Target, a putative RNA-directed DNA polymerase from the 50 kb inversion clade (possibly a single domain): MSKFDIEKFDGKISFSIWRVQMRVVLIQSRLKKVLDGKSKKPTSMTDDQWDELDEKTLSSIQLCLSNEVLLEVANKETVAALWLKLETLYMT

Starting antibody Fv: VH: QVQLQQSGAELMKPGASVKISCKSTGYSIKNYNTEWIKQRPGHGLEWIGEIFLLFGIFNYNEKFKGKATFTADTSSNTAYMQLSSLTFEDSAVYYCARSEILNDVLTIDYWGQGTSVTVSS VL: DIVMTQSPSSLSASLGGRVTITCKASQDVDDELGWYQHRPGKGPRLLIHYTSTLQPGIPSRFSGGGSGRDYSFNISNLEPEDIATYYCLQSYDGYTFGGGTKLEIK

Modelled complex:
Amino acid sequence: MSKFDIEKFDGKISFSIWRVQMRVVLIQSRLKKVLDGKSKKPTSMTDDQWDELDEKTLSSIQLCLSNEVLLEVANKETVAALWLKLETLYMT
Amino acid sequence: QVQLQQSGAELMKPGASVKISCKSTGYSIKNYNTEWIKQRPGHGLEWIGEIFLLFGIFNYNEKFKGKATFTADTSSNTAYMQLSSLTFEDSAVYYCARSEILNDVLTIDYWGQGTSVTVSS
Amino acid sequence: DIVMTQSPSSLSASLGGRVTITCKASQDVDDELGWYQHRPGKGPRLLIHYTSTLQPGIPSRFSGGGSGRDYSFNISNLEPEDIATYYCLQSYDGYTFGGGTKLEIK
């Protein structure tokens, strides 16, 4: 079970539906900025604080992916990079 | 039909704790962020923090960490905020509110009527 | 924390007139700004979200605009029911309210 009680994306279910559900959870968790990348870091937040938030969010999203999907994106080191790769692979 | 109904006014002594309730109707509190806001006389509105029960998320304004604690009971659709170690600066009207996603942004869309807390010797 | 500087702190205007309230953020808030009406004895009411989007049921004489750090709120054709305190709220990083503007109508 993922940290965000959401169905794992396995490459077989609708990516567009899963994407909407994941975005809702991230917005309600105040993590939407992390999807957009470091250019959206609030000025009150240090780079170290941002990096910790990004790592935590990255791990949480990865727990919402099947092992097969995770292998396709495992080398991405930021949420923004992982998210872009998922969209590239699965958004039609 | 969305309504948030708060508990009544509280008269408290310094050092005590108080628990304010916020009963919601017209929606399930499990599915929305519940916000808490403070308004001191002559001061504006100040965000205390929020709870999002579906995923167990608690966000506190750093200023209120250690002062405010959020809990909820989904079976009664009621959120709670406890204020500890009360001082005269805690005398205020406290609001609960709901946040909704509008245009991909969290937005406070409905408020409770307010609960007055007065701390005096 | 993001600081919201709201101006003016109070206003007095005539019925049928127009008022403008501004909020300046300490950083770019990416249009994530709302406007609220607070009448005494009631909870605040959302008027405008995402800088300029009117809530359903709110009259079009209320409007908002701006971008980046600088935002404005306008009421035209003032009516007696508009007597209230008005607040901006940024939602870009947590929630921060402006200091409020108390509106009176003469």
């Amino acid at each position: 079970m993922s940290k965000f009680d959401i169905e794992k994306f396995d490459g077989k279910i609708s990516f567009s539906i899963w994407r909407v559900q994941m975005r809702v959870v991230l917005i309600q968790s105040r993590l939407k900025k992390v999807l957009d990348g470091k250019s959206k870091k609030p000025t009150s937040m240090t780079d170290d604080q941002w990096d910790e938030l990004d790592e935590k969010t990255l791990s949480s999203i990865q727990l919402c992916l099947s092992n097969e999907v995770l292998l396709e994106v495992a080398n991405k080191e930021t949420v923004a990079a992982l998210w872009l790769k998922l969209e590239t692979l699965y958004m039609t | 039909q969305v309504q948030l109904q708060q508990s009544g006014a509280e008269l408290m002594k310094p050092g005590a704790s108080v628990k304010i309730s916020c009963k919601s109707t017209g929606y399930s509190i499990k599915n929305y962020n519940t916000e808490w806001i403070k308004q001191r006389p002559g001061h504006g509105l100040e965000w205390i923090g929020e709870i999002f029960l579906l995923f167990g998320i608690f966000n506190y304004n750093e200023k209120f960490k250690g002062k405010a604690t959020f809990t909820a009971d989904t079976s009664s659709n009621t959120a709670y905020m406890q204020l500890s170690s009360l001082t005269f600066e805690d005398s205020a009207v406290y609001y609960c509110a709901r946040s909704e996603i509008l245009n991909d942004v969290l937005t406070i869309d409905y408020w409770g009527q307010g609960t007055s807390v007065t701390v005096s010797s | 924390d993001i600081v919201m500087t709201q101006s003016p702190s109070s206003l007095s205007a005539s019925l049928g007139g127009r008022v403008t309230i501004t909020c300046k953020a300490s950083q770019d808030v990416d249009d994530e700004l709302g406007w609220y009406q607070h009448r005494p004895g009631k909870g605040p009411r959302l008027l405008i979200h995402y800088t300029s989007t009117l809530q359903p049921g709110i009259p079009s004489r209320f409007s908002g605009g701006g971008s980046g750090r600088d935002y404005s709120f306008n009421i035209s054709n003032l009516e007696p029911e508009d007597i209230a305190t008005y607040y901006c709220l940024q939602s870009y990083d947590g929630y921060t309210f402006g200091g409020g503007t108390k509106l009176e109508i003469k």

The site combined a helical stretch, including Arg23, Val24, Val25, Ile27, Gln28, Ser29, Lys32 and Lys33, with loop residues Lys3 to Asp5, Arg30 and Lys40 to Ser44. The heavy chain (HC) mainly covered the region around Gln28, the light chain (LC) reached Lys33 and the Lys40 loop, and both met Arg30. Antibody residues carry HC or LC and are numbered sequentially along each chain; unlabelled residues belong to the target.

All structures and binding outcomes here were computed, and none came from an assay. Each mutant was compared with the parent, the best design up to that point.

## Mutant 1

With HC E50D and LC Q27L, predicted affinity fell. The shorter HC Asp50 kept the salt bridge to Arg30 but no longer packed against it. LC Gln27 had touched Pro42 and hydrogen-bonded to Thr43, whereas leucine, lacking a polar side chain, rested on Ser44. Either change could have been responsible, and the parent was kept.

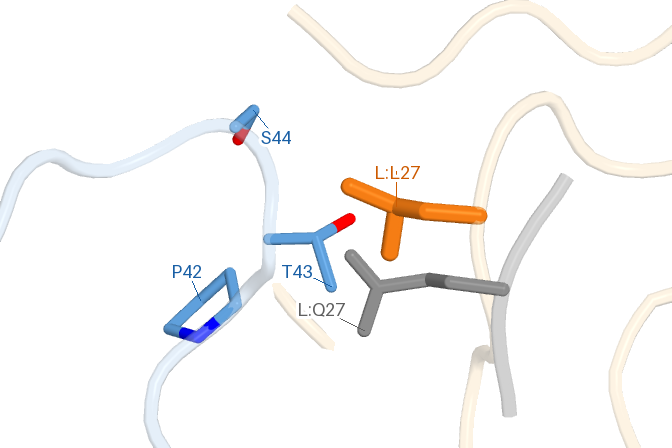
LC Q27L near Pro42, Thr43 and Ser44, with the old side chain gray, the new one orange and target residues blue. Each close-up shows one of several predicted models, with close polar atoms joined by dashes; the description keeps to bonds found in a majority of the models.

## Mutant 2

HC L53P, HC F55Y and LC Y92W together came out ahead in the prediction. In CDR-H2, HC Tyr55 retained contact with Phe4, Asp5 and Val25 and added Ile6, while HC position 53 had no steady contact before or after. In CDR-L3, LC Trp92 still held Lys33 and Pro42, and traded a hydrogen bond to the Lys40 backbone for packing on that residue. Broader aromatic coverage may have helped, though no substitution was isolated. This mutant became the parent.

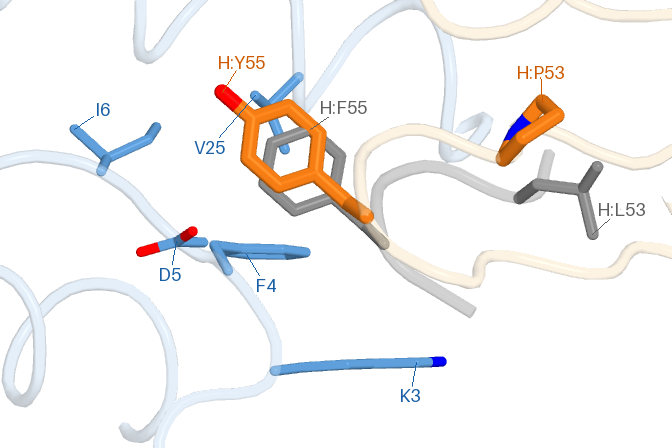
HC F55Y and HC L53P beside Lys3 to Ile6 and Val25.

## Mutant 3

The pair LC W92Q and LC Y95D was inferior by the score. LC Gln92 only grazed Lys33 and Lys40, giving up the tryptophan's packing and backbone hydrogen bond. LC Asp95 formed a salt bridge with Arg30, where tyrosine had packed. The new charge pair apparently could not make up for the lost contacts.

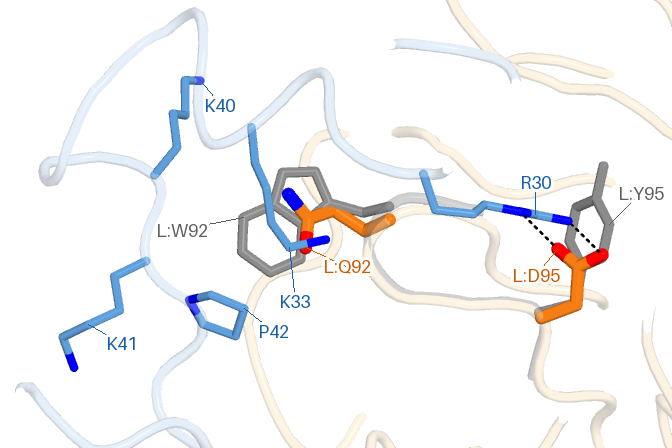
LC W92Q and LC Y95D with Arg30, Lys33 and Lys40 to Pro42.

## Mutant 4

Predicted affinity held about level with HC N59Q, LC Q27Y and LC D30E. HC position 59 stayed at the fringe, and LC Glu30 preserved the salt bridge to Lys40. LC Tyr27 lay against Thr43 without the glutamine's hydrogen bond, suggesting that this bond was dispensable. The parent stayed.

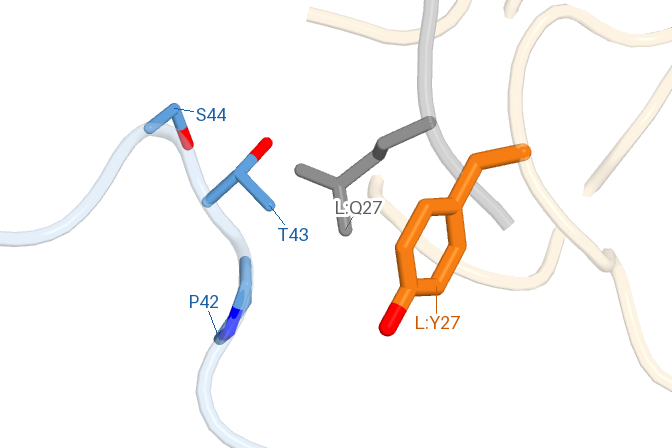
LC Q27Y beside Pro42, Thr43 and Ser44.

## Mutant 5

Combining HC F52W, HC L106F and LC D93F put the mutant far behind in the prediction. HC Trp52 added Val24 to its Gln28 contact, and LC Phe93 reached beyond Pro42 to Lys33 and Met45. However, HC Phe106 lost the leucine's contact with Gln28, and HC Asn33 stopped packing there too. The larger rings may have disturbed the fit around Gln28.

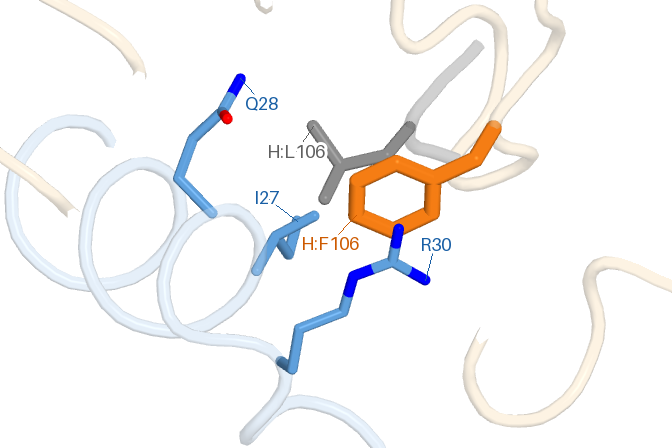
HC L106F with Ile27, Gln28 and Arg30.

## Mutant 6

HC I101V alone raised predicted affinity. Isoleucine at this CDR-H3 position had packed on Val24, Ile27 and Gln28; valine, one carbon smaller, packed only on Ile27. Meanwhile HC Asp104 gained contact with Ile27, and HC Tyr55 with Lys3. A smaller side chain may have let the surrounding loops settle better against the target. The substitution was carried forward.

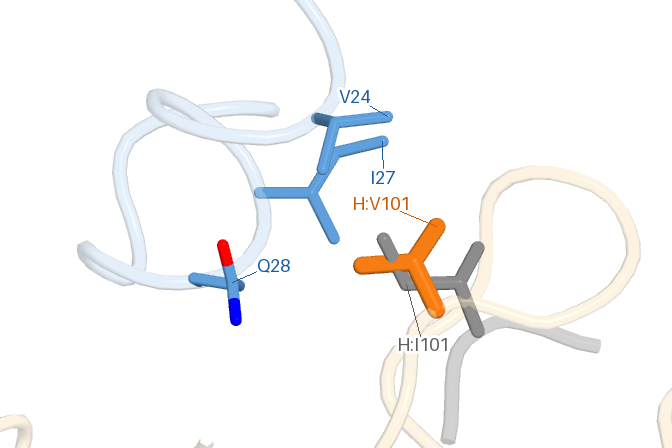
HC I101V facing Val24, Ile27 and Gln28.

## Mutant 7

The mutant carrying HC I57T and LC E32Y was far inferior by the score. HC Thr57 lost the isoleucine's packing on Ser29, and LC Tyr32 could not replace the glutamate's salt bridge to Lys32. Backbone hydrogen bonds from LC Ser91 and LC Gly94 to Arg30 also disappeared. Mutant 4 had lost the Ser29 and Lys32 contacts without penalty, so the disruption at Arg30 may have mattered more.

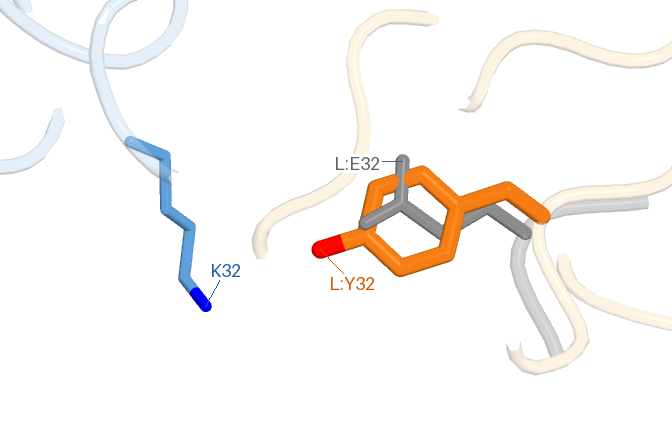
LC E32Y next to Lys32.

## Mutant 8

HC Y32S left the score essentially unchanged. Tyrosine and serine alike only brushed Gln28, so the ring in CDR-H1 seemed to contribute little. The substitution was not adopted.

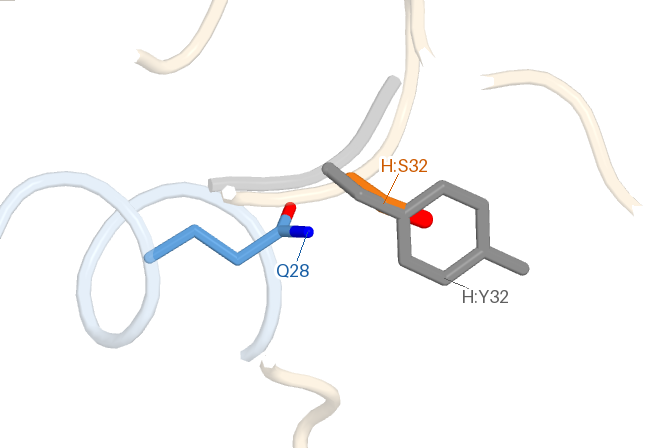
HC Y32S near Gln28.

## Mutant 9

Predicted affinity fell sharply with HC I57R, HC V105Y and HC L106R. The complex could not be modelled with confidence, so the new contacts were unknown. In the parent, HC Ile57 had met Ser29, HC Val105 had been peripheral, and HC Leu106 had lain against Gln28 and Arg30. Bringing positive charges so near Arg30 was plausibly unfavorable.

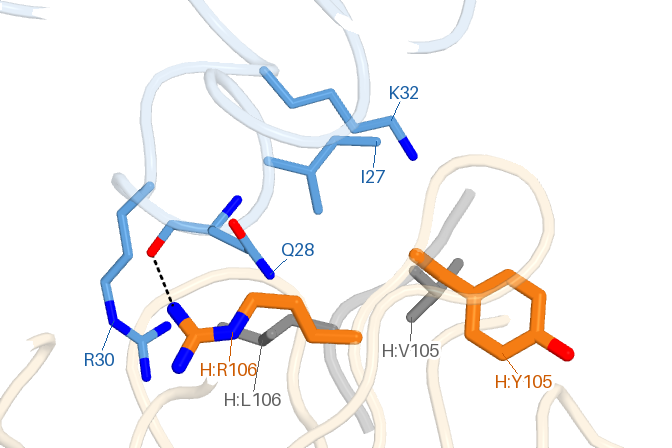
HC L106R and HC V105Y with Ile27, Gln28, Arg30 and Lys32.

## Mutant 10

HC L54K with LC G94L proved superior by the score. LC Leu94 kept the glycine's backbone hydrogen bond to Arg30 and added packing, which suits the hydrocarbon stem of an arginine. HC Lys54 made only a glancing contact with Asp5, where leucine had made no steady one. LC Asp93 also gained a salt bridge to Lys33. The two substitutions were not separated, and both entered the parent.

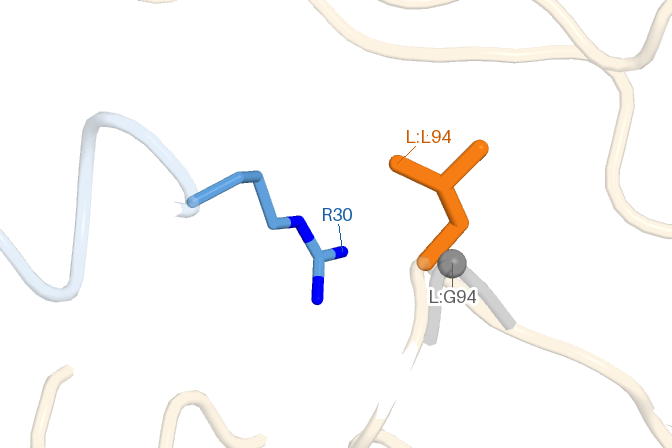
LC G94L beside Arg30.

## Mutant 11

With HC K54N and HC I57T, the design came out behind in the prediction. HC Asn54, like the lysine, hardly reached Asp5. Threonine at HC position 57 again failed to pack on Ser29, and the LC Asp93 salt bridge to Lys33 was lost. Both mutants containing this smaller, more polar residue had declined, hinting that isoleucine suited the position better.

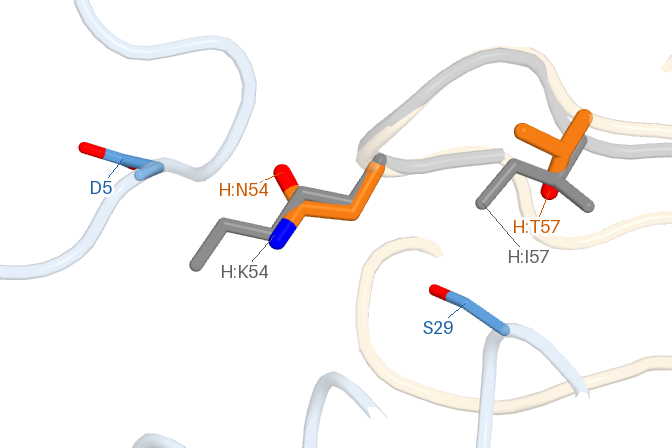
HC K54N and HC I57T with Asp5 and Ser29.

## Mutant 12

HC N33D and LC Y95S made no appreciable difference to predicted affinity. HC Asp33 still packed on Gln28 but, lacking the amide donor, lost the hydrogen bond to its backbone. LC Ser95 hydrogen-bonded to Arg30 instead of packing on it. Gains and losses may have balanced, and the parent was retained.

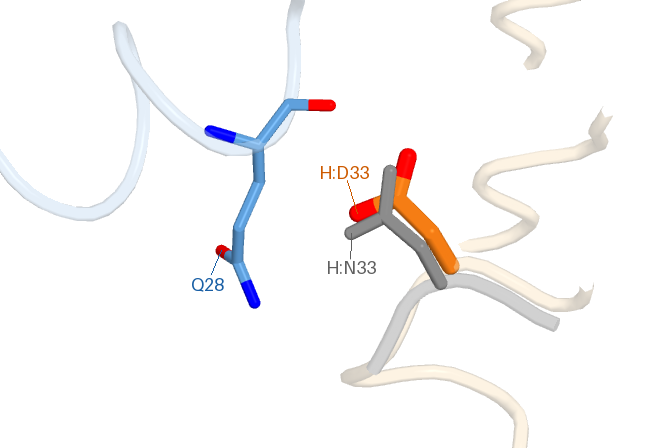
HC N33D beside Gln28.

## Mutant 13

HC V101M, HC D104F and HC V105Y produced a large fall in predicted affinity. HC Met101 touched Val24 and Ile27, as the valine did in this parent, and HC Tyr105 remained marginal. HC Phe104 kept contact with Ile27 but lost the aspartate's salt bridge to Arg23 and its backbone hydrogen bond to Lys32. LC Ser91 and LC Trp92 lost backbone hydrogen bonds too, suggesting that a bulkier, uncharged CDR-H3 tip unsettled both chains.

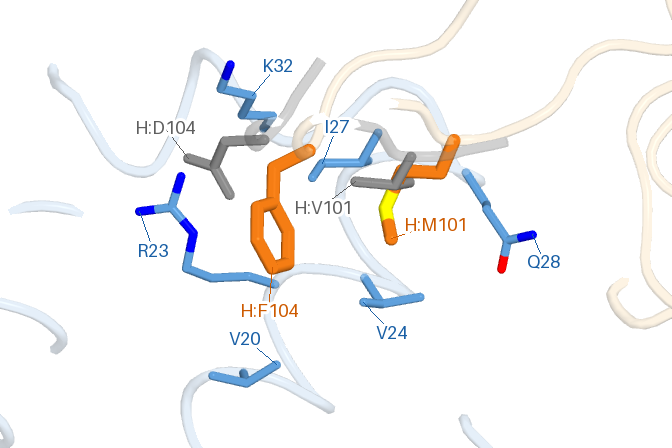
HC D104F and HC V101M among Val20, Arg23, Val24, Ile27, Gln28 and Lys32.

## Mutant 14

The single substitution HC V101L was inferior by the score. Leucine added Gln28 to the valine's contacts with Val24 and Ile27, while LC Leu94 lost its backbone hydrogen bond to Arg30. Like the original isoleucine, it touched more of the helix yet fared less well, which pointed to limited room here.

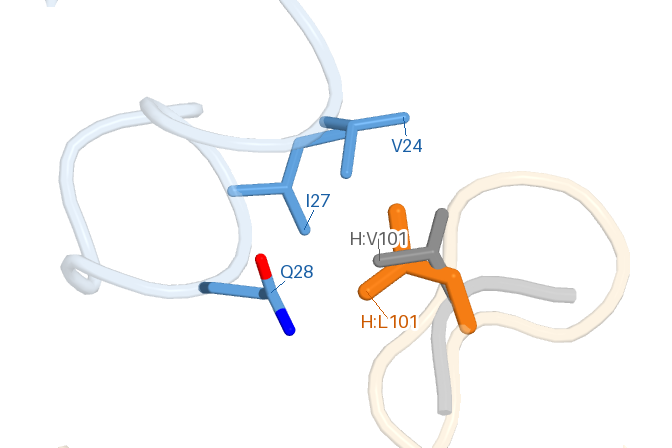
HC V101L against Val24, Ile27 and Gln28.

## Mutant 15

HC K54G plus HC Y55P came out about even in the prediction. HC Gly54 had no steady contact, and HC Pro55 kept only Phe4, surrendering the tyrosine's packing on Asp5 and Val25 and its hydrogen bond to the Asp5 backbone. The contacts did not explain this tolerance, which cautioned against crediting HC Tyr55 for the gain in mutant 2. The parent stayed.

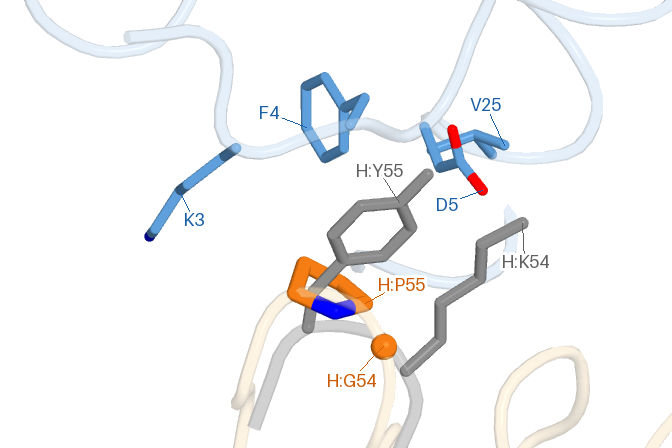
HC Y55P and HC K54G near Lys3, Phe4, Asp5 and Val25.

## Mutant 16

Predicted affinity dropped with LC S91I and LC L94N. Both positions had hydrogen-bonded to Arg30 through the backbone, and LC Leu94 had also packed on it. The replacements scarcely touched the arginine, and HC Leu106 lost it as well. The new side chains probably shifted CDR-L3, showing how even backbone contacts can depend on sequence.

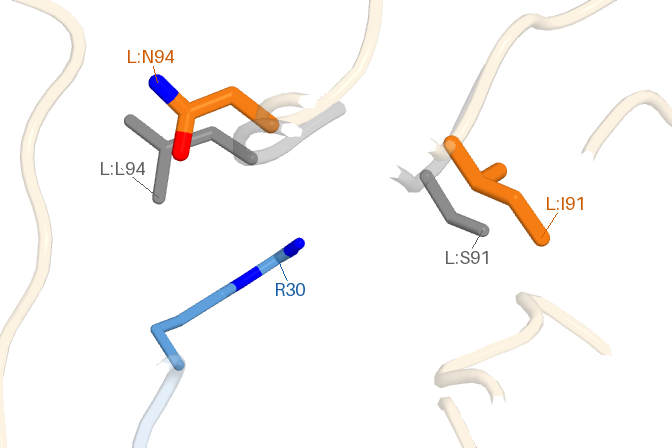
LC L94N and LC S91I around Arg30.

## Mutant 17

HC N59V, HC L106G and LC L94I together fell far behind in the prediction. No reliable binding arrangement emerged. HC Asn59 had been only a marginal neighbor of Arg30, but both leucines had packed on it. Removing one side chain and reshaping the other may have left the arginine poorly supported.

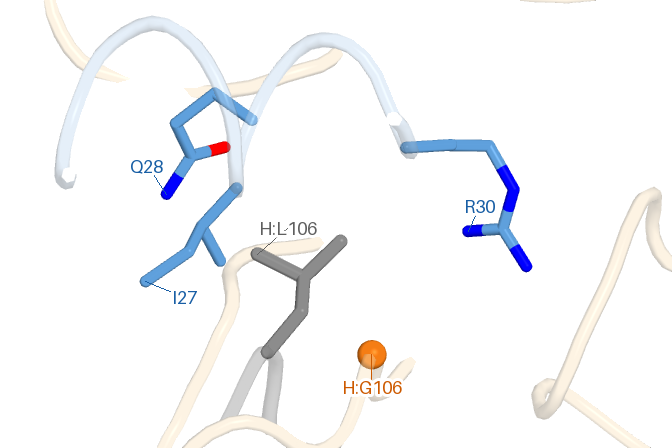
HC L106G with Ile27, Gln28 and Arg30.

## Mutant 18

By the score, HC F52N with HC L106V was greatly inferior. HC Asn52 made little contact with Gln28, which the phenylalanine ring had covered. The shorter HC Val106 packed on Ile27 in place of Gln28 and Arg30. HC Val101 picked up Gln28, but apparently could not compensate.

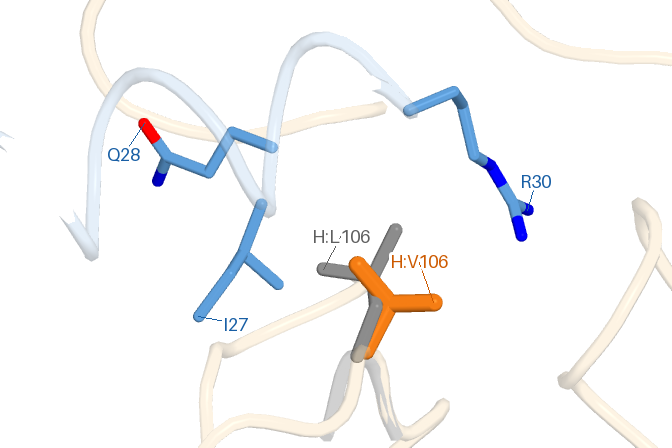
HC L106V with Ile27, Gln28 and Arg30.

## The resulting design

Mutant 10 was the best overall, with a confidently modelled interface and a predicted affinity far above that of the starting Fv. It carried HC L53P, L54K, F55Y and I101V, and LC Y92W and G94L.

Final sequences: VH: QVQLQQSGAELMKPGASVKISCKSTGYSIKNYNTEWIKQRPGHGLEWIGEIFPKYGIFNYNEKFKGKATFTADTSSNTAYMQLSSLTFEDSAVYYCARSEVLNDVLTIDYWGQGTSVTVSS VL: DIVMTQSPSSLSASLGGRVTITCKASQDVDDELGWYQHRPGKGPRLLIHYTSTLQPGIPSRFSGGGSGRDYSFNISNLEPEDIATYYCLQSWDLYTFGGGTKLEIK

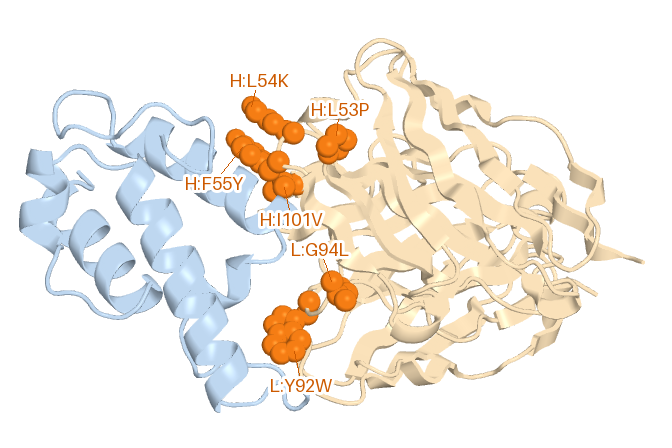
The whole final complex, with the target pale blue, the binder pale orange and side chains that differ from the start as orange spheres.

The predictions favored a close fit around Gln28 and Arg30. Gln28 was held by hydrogen bonds from HC Asn31 and HC Asn33, the ring of HC Phe52 and the medium-sized aliphatic HC Leu106. Every mutant replacing that leucine fared much worse, although each carried other substitutions. Arg30 was met by acidic HC Glu50, packing from HC Leu106, LC Leu94 and LC Tyr95, and the backbone of LC positions 91 and 94. The best-isolated preference was at HC position 101, where small, hydrophobic valine beat both isoleucine and leucine.

Around this core, the favored design placed a large aromatic at LC position 92 against Lys33, Lys40 and Pro42, and isoleucine at HC position 57 against Ser29. Acidic side chains answered the basic rim: HC Asp104 for Arg23, LC Glu32 for Lys32, LC Asp93 for Lys33 and LC Asp30 for Lys40. HC positions 32, 54 and 55 appeared more forgiving. The predictions argued against extra bulk in CDR-H3, positive charge near Arg30, aromatics in place of the rim's acidic partners, and changes that pulled CDR-L3 away from Arg30.